A nanobody against a DUF2867 domain-containing protein from Pseudoxanthomonas

Target sequence: MTRLSRARTCAVPADSALRPAVGGAYFAHCAGIALPCAPASALQAYRDLAALVPGWFEGLMGMRNRAMRMLGMKDLGRIGATGAGDVCVGDKIGIFTVFGHTPDEIVLGDEDRHLRVTLSLQLKREDGAARLYCATVVERPNRLGRFYMLPVNPIHRLIVPYLLEHYARRLRDEHAPSTKDTP

Starting nanobody: QVQLVETGGGLVQAGGSLRLSCAASGRIFNLLVMAWFRQAPGTEREFVALIDPGGRTDYADSVKGRFVISRDNDKNMAYLQMNSLKSEDTAIYYCGAGLPFPGEDLRDASSYNYWGQGTQVTVSS

The predicted pose of the binder on its target:
């Protein structure tokens, strides 16, 4: 019986590479969700989630800023998203730099010296099931950074569960059993 | 993006002490496992010591009780205090760093993504 998966706030998993940063963080949030099937890798899950960000929301805020920056410099293009499945440490995917990855966890973050945002996606594969954890840590803002972080907590707590639930739903719909496909 | 520079190597008499330092650049130092490996001529690179982001340490049996690894997250530094040095400790010492992903063997050099150029330690008898 296939049921709608719900994202739940949870602790950052004890074995996550991001776990050591939680204790000293200004802001930490983790949401987990059961997936009906495992994506091929944490990197693939990240790419899939990034594609699900509502165009109206992230496009208005992030893409406007990125478009202005691109107009200020010659864009050399990013061919790293060629679909070979490999990225190197130091590559940028969207607005984040890859700090490391395995098939089961990817760690990314920004390079802003006023805000230090680090993100982890971790897959846990268990006997015919998978769980996906999205953890975000913001470390050591100065006094001005603390002021700017006030709205980030509620936005993150709303948007991340939304993306996770849409991802789980998309995976369910793509892999849902059908009377036409059942042998 | 993370760059590692070792210092503190040199010549020391057996029984003496030496302190190696590893300076790391980059903003994710607090997430990294820091480790020391060494390689003597004609041998494979050998695990010496590691310290995880929370301060948990592990040592090769050959150096337990003599070497102490530590870290300073505010300065992005890792240190290896080497006491009671023996001639068999002569090697090039490398600082390595990597994220502590589950299932990785942190005593294996392949688990580390960043490496310094190495510093020579020579113990004269």
């Amino acid at each position: 019986m296939t049921r709608l998966s719900r994202a739940r706030t949870c602790a950052v998993p004890a074995d996550s590479a991001l776990r050591p940063a939680v204790g000293g963080a200004y802001f930490a949030h983790c949401a987990g969700i059961a997936l009906p099937c495992a994506p091929a890798s944490a990197l693939q899950a990240y790419r899939d989630l990034a594609a699900l960000v509502p165009g109206w929301f992230e496009g208005l805020m992030g893409m406007r800023n990125r478009a202005m920056r691109m107009l200020g410099m010659k864009d050399l293009g990013r061919i790293g998203a060629t679909g070979a499945g490999d990225v190197c440490v130091g590559d940028k995917i969207g607005i984040f730099t890859v700090f490391g990855h395995t098939p089961d966890e990817i760690v990314l973050g920004d390079e802003d010296r006023h805000l230090r945002v680090t993100l982890s996606l971790q897959l846990k594969r268990e006997d015919g099931a998978a769980r996906l954890y999205c953890a975000t840590v913001v470390e050591r803002p100065n006094r001005l950074g603390r002021f700017y972080m006030l709205p980030v907590n509620p936005i993150h707590r709303l948007i991340v569960p939304y993306l996770l639930e849409h991802y789980a739903r998309r995976l369910r719909d793509e892999h849902a059993p059908s009377t036409k496909d059942t042998p | 993006q993370v760059q590692l520079v070792e210092t503190g190597g040199g010549l020391v008499q057996a029984g003496g002490s030496l302190r190696l330092s590893c300076a790391a650049s980059g903003r994710i130092f607090n997430l990294l496992v820091m480790a020391w490996f060494r390689q003597a001529p004609g041998t494979e690179r050998e695990f010496v010591a590691l310290i995880d982001p929370g301060g948990r340490t592990d040592y090769a049996d050959s150096v337990k009780g003599r070497f102490v690894i530590s870290r300073d997250n505010d300065k992005n530094m890792a240190y290896l205090q080497m006491n009671s040095l023996k001639s068999e400790d002569t090697a090039i010492y490398y600082c390595g760093a990597g994220l502590p992903f589950p299932g990785e063997d942190l005593r294996d050099a392949s688990s580390y993504n960043y490496w310094g150029q190495g510093t020579q330690v020579t113990v004269s008898s």

The site combined strand residues of the target, including F99 to T102, E105, V107, R116, T118 and E139, with loop residues D15 to L18 and V89 and helical residues P20 and A21. The nanobody reached it with all three complementarity-determining regions (CDRs). Residues are numbered sequentially along each chain, without an antibody numbering scheme. All structures here were computed, and every statement about binding is a prediction from the modelled interface, not a measurement.

1. The first variant carried R27->V + L99->W + Y114->I, and its predicted affinity fell far below that of the starting design. Originally, R27 of CDR1 lay against target F99 and R116 and hydrogen-bonded to T118 and the D110 backbone. In CDR3, L99 touched target A17, F99, G100 and V107, while Y114 touched V89. The variant could not be placed reliably on the target. Valine cannot make arginine's side-chain hydrogen bonds and tryptophan may have crowded the leucine's space, but these effects could not be separated.

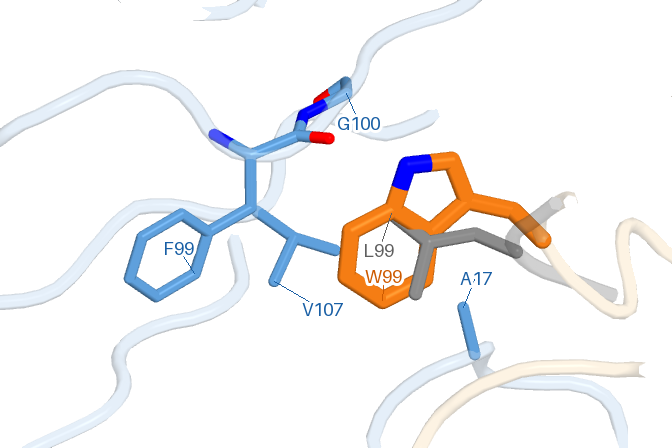
The L99->W variant is laid onto the earlier pose beside target A17, F99, G100 and V107, with the old side chain gray, the new one orange and target residues blue. Throughout, dashed lines are the polar contacts of just the one model drawn; only those that persist from model to model count as bonds in the text.

2. With F101->D, the nanobody was far less likely to bind, by the model. The ring of this CDR3 phenylalanine had covered target A17, G100, H101, T102, E105 and V107, and no dependable pose emerged without it. Aspartate offers little nonpolar surface and would bring a negative charge toward target E105, so lost packing and repulsion were both plausible causes.

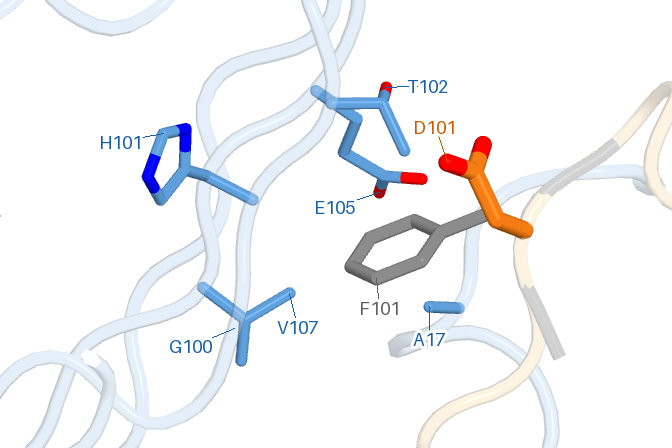
F101->D is superposed on the earlier pose, with target A17, G100, H101, T102, E105 and V107.

3. N30->F + F101->H lowered predicted affinity sharply. N30, in CDR1, had only grazed target P20, A21 and E139, whereas F101 had been broadly engaged, and the model found no convincing arrangement for their replacements. Histidine keeps a flat ring but is smaller and more polar, so it may have covered the patch poorly. The added bulk at position 30 could also have contributed.

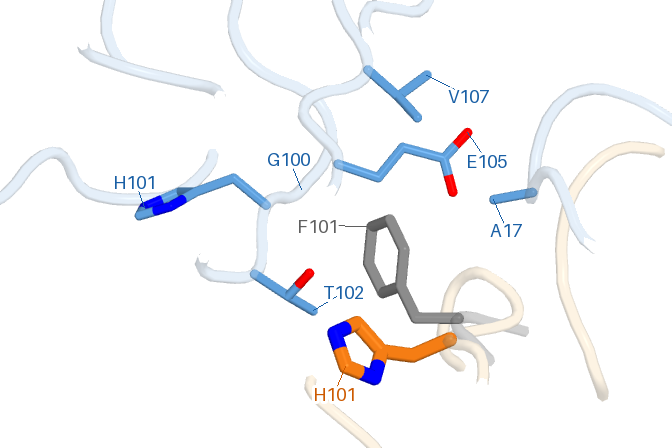
F101->H is shown on the earlier pose among target A17, G100, H101, T102, E105 and V107.

4. The single mutation L31->Q brought a large fall in predicted affinity. Leucine at this CDR1 position had rested on target L18 and A21, while the glutamine variant had no well-defined placement. The two side chains are of similar size, which suggested that the difficulty was a polar amide meeting a nonpolar surface.

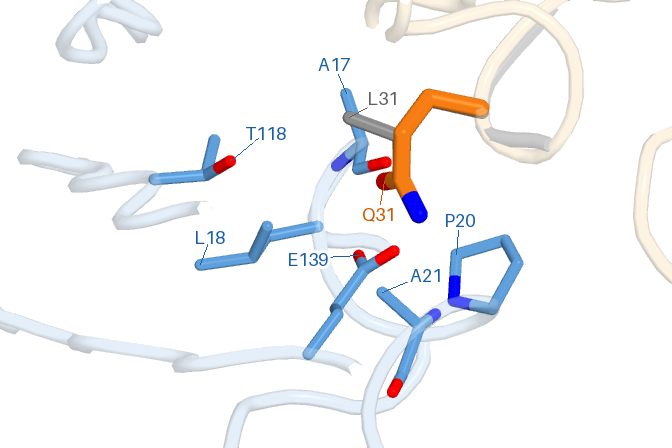
L31->Q is laid onto the earlier pose near target A17, L18, P20, A21, T118 and E139.

5. After L99->P, the model judged binding much less likely. The leucine's contacts with target A17, F99, G100 and V107 gave way to an uncertain pose. Proline is also nonpolar, but it folds back onto its own backbone and restricts it, so it may have fallen short of this surface or distorted CDR3.

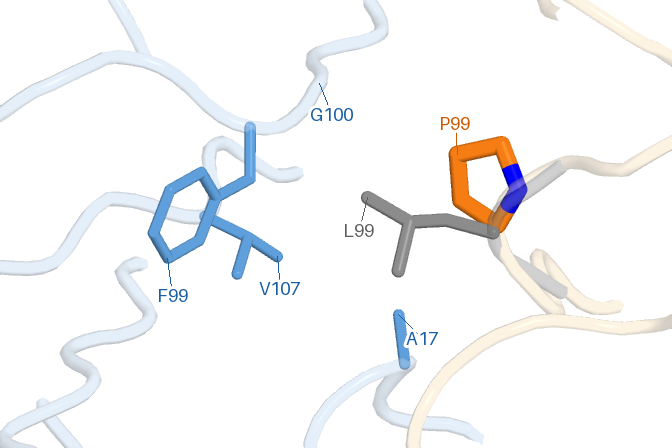
L99->P is superposed on the earlier pose beside target A17, F99, G100 and V107.

6. Predicted affinity dropped steeply with N30->S + F101->S, and the complex could not be modelled with confidence. Serine is a modest change from the lightly engaged N30, but at position 101 it removed the whole ring that had spanned target A17 and the strand around H101. That loss seemed the likelier cause, although the mutations were not separated.

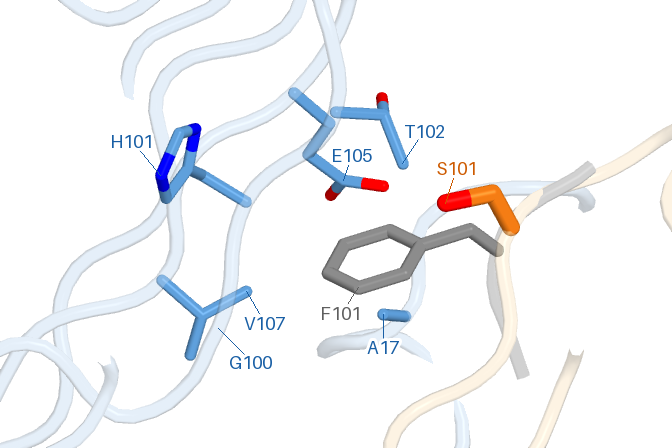
F101->S appears on the earlier pose with target A17, G100, H101, T102, E105 and V107.

7. R27->H + L31->I left predicted affinity about unchanged. Histidine kept the arginine's contacts with target F99 and R116 and its hydrogen bond to T118. It also touched E111, traded the backbone hydrogen bond at D110 for one at V117, and no longer set a full positive charge beside R116. Isoleucine stayed on target A21 but met P20 instead of L18. The pair apparently preserved the polar character of one position and the nonpolar character of the other. With no gain, the starting design remained the best design so far.

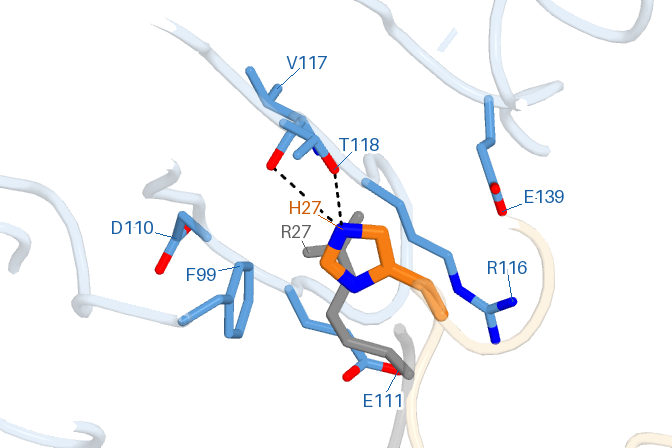
R27->H is shown with target F99, D110, E111, R116, V117, T118 and E139.

8. The variant R27->D + I28->V was less likely to bind, by the model. Both CDR1 residues had touched target F99, and the new contacts were too uncertain to assign. Aspartate might seem a good partner for target R116, but it is short, cannot donate arginine's hydrogen bonds and could have been repelled by D110 and E111. Valine also offered less surface than isoleucine, so the cause remained open.

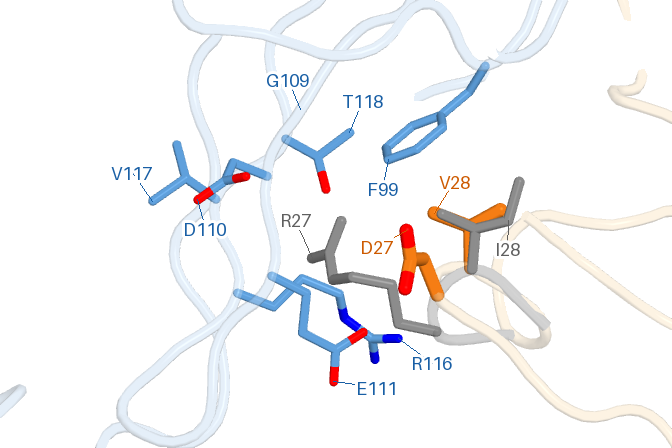
R27->D + I28->V is drawn with target F99, G109, D110, E111, R116, V117 and T118.

9. L99->Y reduced predicted affinity greatly. Leucine had fitted against target A17, F99, G100 and V107, but tyrosine yielded no trustworthy complex. Taken with the proline result and the tryptophan-containing variant, this suggested a space suited to a medium-sized aliphatic side chain, with little room for an aromatic ring.

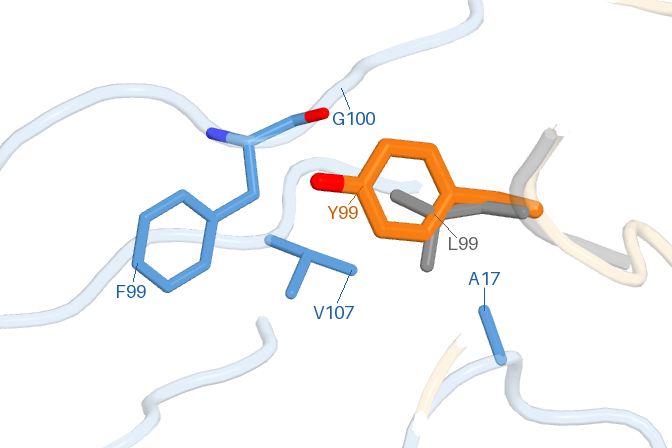
L99->Y is laid onto the earlier pose next to target A17, F99, G100 and V107.

10. With L99->G + P100->G + F101->L, binding became far less likely in the model, which settled on no clear pose. The mutations removed the side chain at 99, replaced a proline that had just brushed target A17, and shrank the residue covering the strand around target H101. Adjacent glycines probably loosened CDR3 as well, so the variant did not show whether leucine alone could serve at 101.

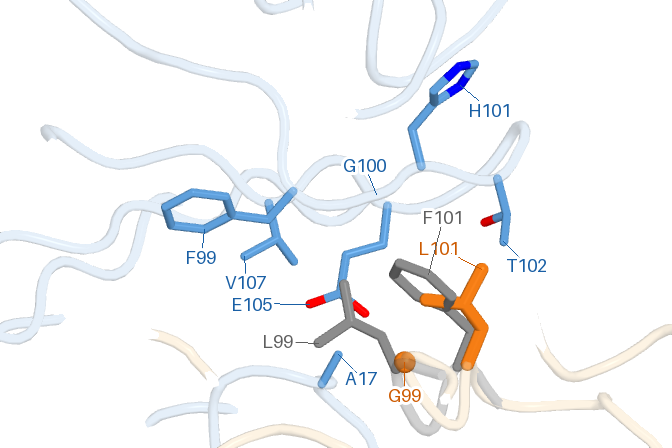
F101->L and L99->G are superposed on the earlier pose with target A17, F99, G100, H101, T102, E105 and V107.

11. I28->P + P100->R + P102->R raised predicted affinity. Proline at 28 kept the contact with target F99, and R100 only skimmed D15 and A17. In CDR3, R102 touched target D15 as the proline had, and added salt bridges to D15 and D104, though it also approached the like charge of K124. The binder's R27 gained a hydrogen bond to the target V117 backbone. Charge pairing was one possible explanation, but no single mutation could be credited. All three were carried forward in the new best design so far.

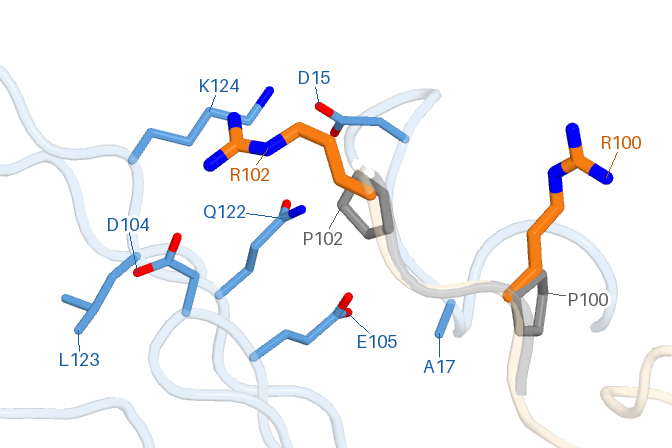
P102->R and P100->R are shown with target D15, A17, D104, E105, Q122, L123 and K124.

12. R27->Y made the nanobody much less likely to bind, by the model. The arginine had been lying against target F99, E111 and R116, with hydrogen bonds to T118 and the backbones of D110 and V117. With tyrosine, the placement became unreliable. Because the smaller histidine had been tolerated in an earlier pair, the longer, rigid phenol may simply have fitted this polar niche badly.

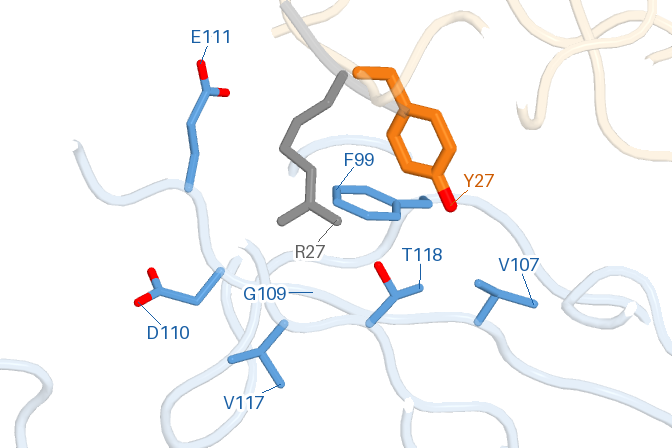
R27->Y is laid onto the earlier pose among target F99, V107, G109, D110, E111, V117 and T118.

13. Predicted affinity rose with N113->D + Y114->N. At the end of CDR3, D113 touched target V89 as the asparagine had. Y114 had touched V89 and hydrogen-bonded to the target F99 backbone, whereas N114 made no lasting contact. CDR1 rearranged: R27 left target D110, E111 and R116 and hydrogen-bonded to the F99 backbone, while P28 gained contact with R116. Removing the tyrosine may have opened that backbone site to the arginine, although the two mutations were not isolated. This variant became the best design so far.

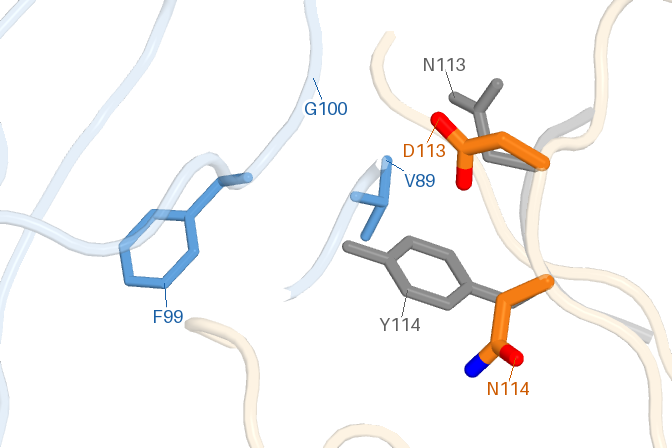
N113->D + Y114->N is drawn beside target V89, F99 and G100.

14. D113->G caused predicted affinity to fall. Aspartate had rested against target V89, and glycine held no steady contact with the target. A side chain here probably helped by supplying that packing or by limiting the flexibility of the loop, so the result did not establish a need for negative charge.

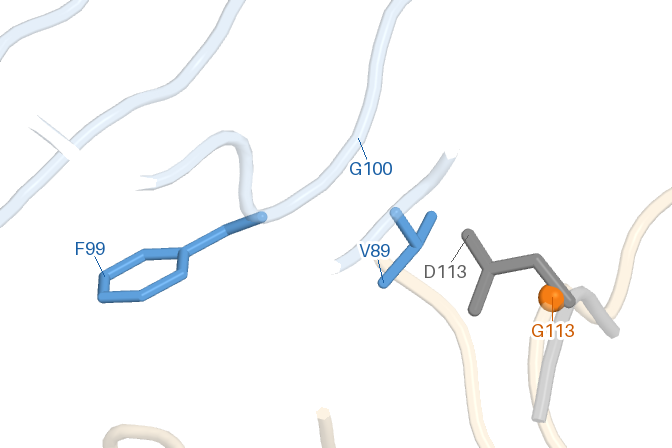
D113->G is shown near target V89, F99 and G100.

15. With R27->K, the model rated binding less likely. Lysine kept the packing on target F99 and the hydrogen bond to its backbone, but lacked the arginine's contact with V89. Farther away, the binder's R102 lost its salt bridge to target D104. Since lysine preserves the positive charge, the breadth and hydrogen-bonding geometry of arginine's guanidinium group appeared to matter beyond charge alone.

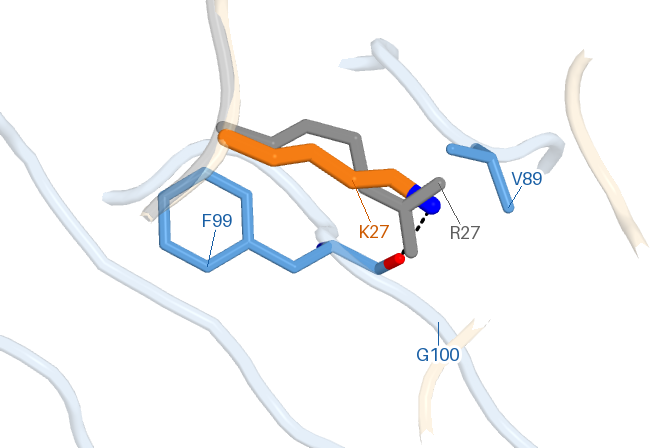
R27->K is drawn with target V89, F99 and G100.

16. R27->F + F101->K + E104->Y produced a steep decline in predicted affinity, with no credible pose. Phenylalanine could not reproduce the hydrogen bond from R27 to the target F99 backbone, and lysine put a flexible, charged chain where the F101 ring had lain. Any attraction to target E105 was evidently not enough to rescue the combination. The binder's E104, in CDR3, had only grazed target T102, and its share in the decline was unknown.

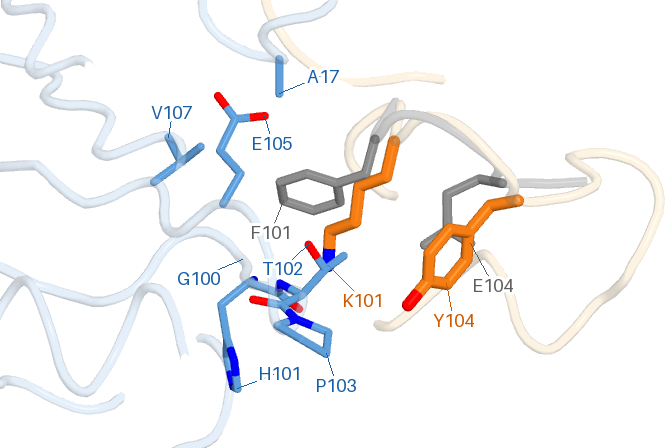
F101->K and E104->Y are superposed on the earlier pose with target A17, G100, H101, T102, P103, E105 and V107.

17. The R102->A variant was more likely to bind, by the model. Alanine kept the contact with target D15 while giving up the salt bridges to D15 and D104, so the contacts alone did not explain the gain. Exposed salt bridges often repay little of the cost of immobilizing and partly dehydrating a long side chain, which may have applied here. The result also cast doubt on charge pairing as the source of the gain in variant 11. A102 was kept in the best design so far.

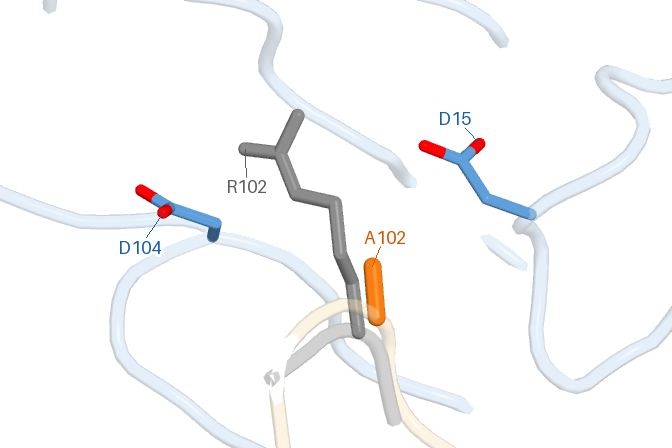
R102->A is shown beside target D15 and D104.

18. P28->I + D113->N, which restored two starting residues, lowered predicted affinity. Isoleucine touched target F99 but lost the proline's contact with R116, while asparagine still met V89. The binder's R27 moved toward target E111, giving up V89 and its hydrogen bond to the F99 backbone, and framework residue V2 also lost touch with V89. P28, D113 or both therefore seemed to help hold the arginine in its newer position.

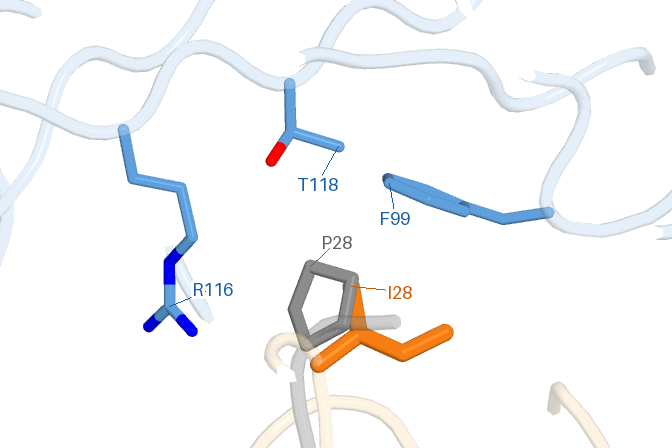
P28->I is drawn with target F99, R116 and T118.

The best design overall was variant 17, which differed from the start by I28->P + P100->R + P102->A + N113->D + Y114->N. Its predicted affinity was far higher than that of the starting nanobody, and its interface was modelled with confidence.

Final nanobody: QVQLVETGGGLVQAGGSLRLSCAASGRPFNLLVMAWFRQAPGTEREFVALIDPGGRTDYADSVKGRFVISRDNDKNMAYLQMNSLKSEDTAIYYCGAGLRFAGEDLRDASSYDNWGQGTQVTVSS

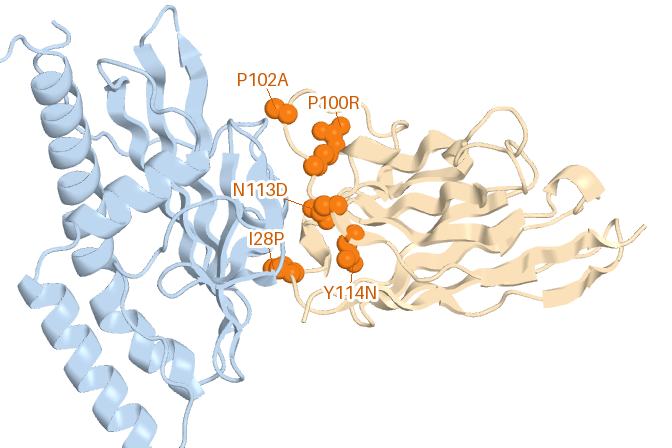
The whole final complex shows the target in pale blue and the binder in pale orange, with side chains that differ from the start as orange spheres.

For this target, the predictions favored a nonpolar core of binder residues: leucine at 99 against target A17, F99 and V107, phenylalanine at 101 across the strand around H101, and an aliphatic side chain at 31 on L18, P20 and A21. In the final model, P53 of CDR2 also rested on target P20, and N30 hydrogen-bonded to R116 and E139. Arginine was preferred to lysine or tyrosine at 27, where it reached the target F99 backbone, in a setting that included P28, D113 and N114. Position 113 did better with a side chain to meet target V89, and position 102 did better with a small alanine than with a salt-bridging arginine. The predictions argued against aromatic residues or proline at 99, polar or charged replacements for the ring at 101, a polar amide at 31 and glycine at 113.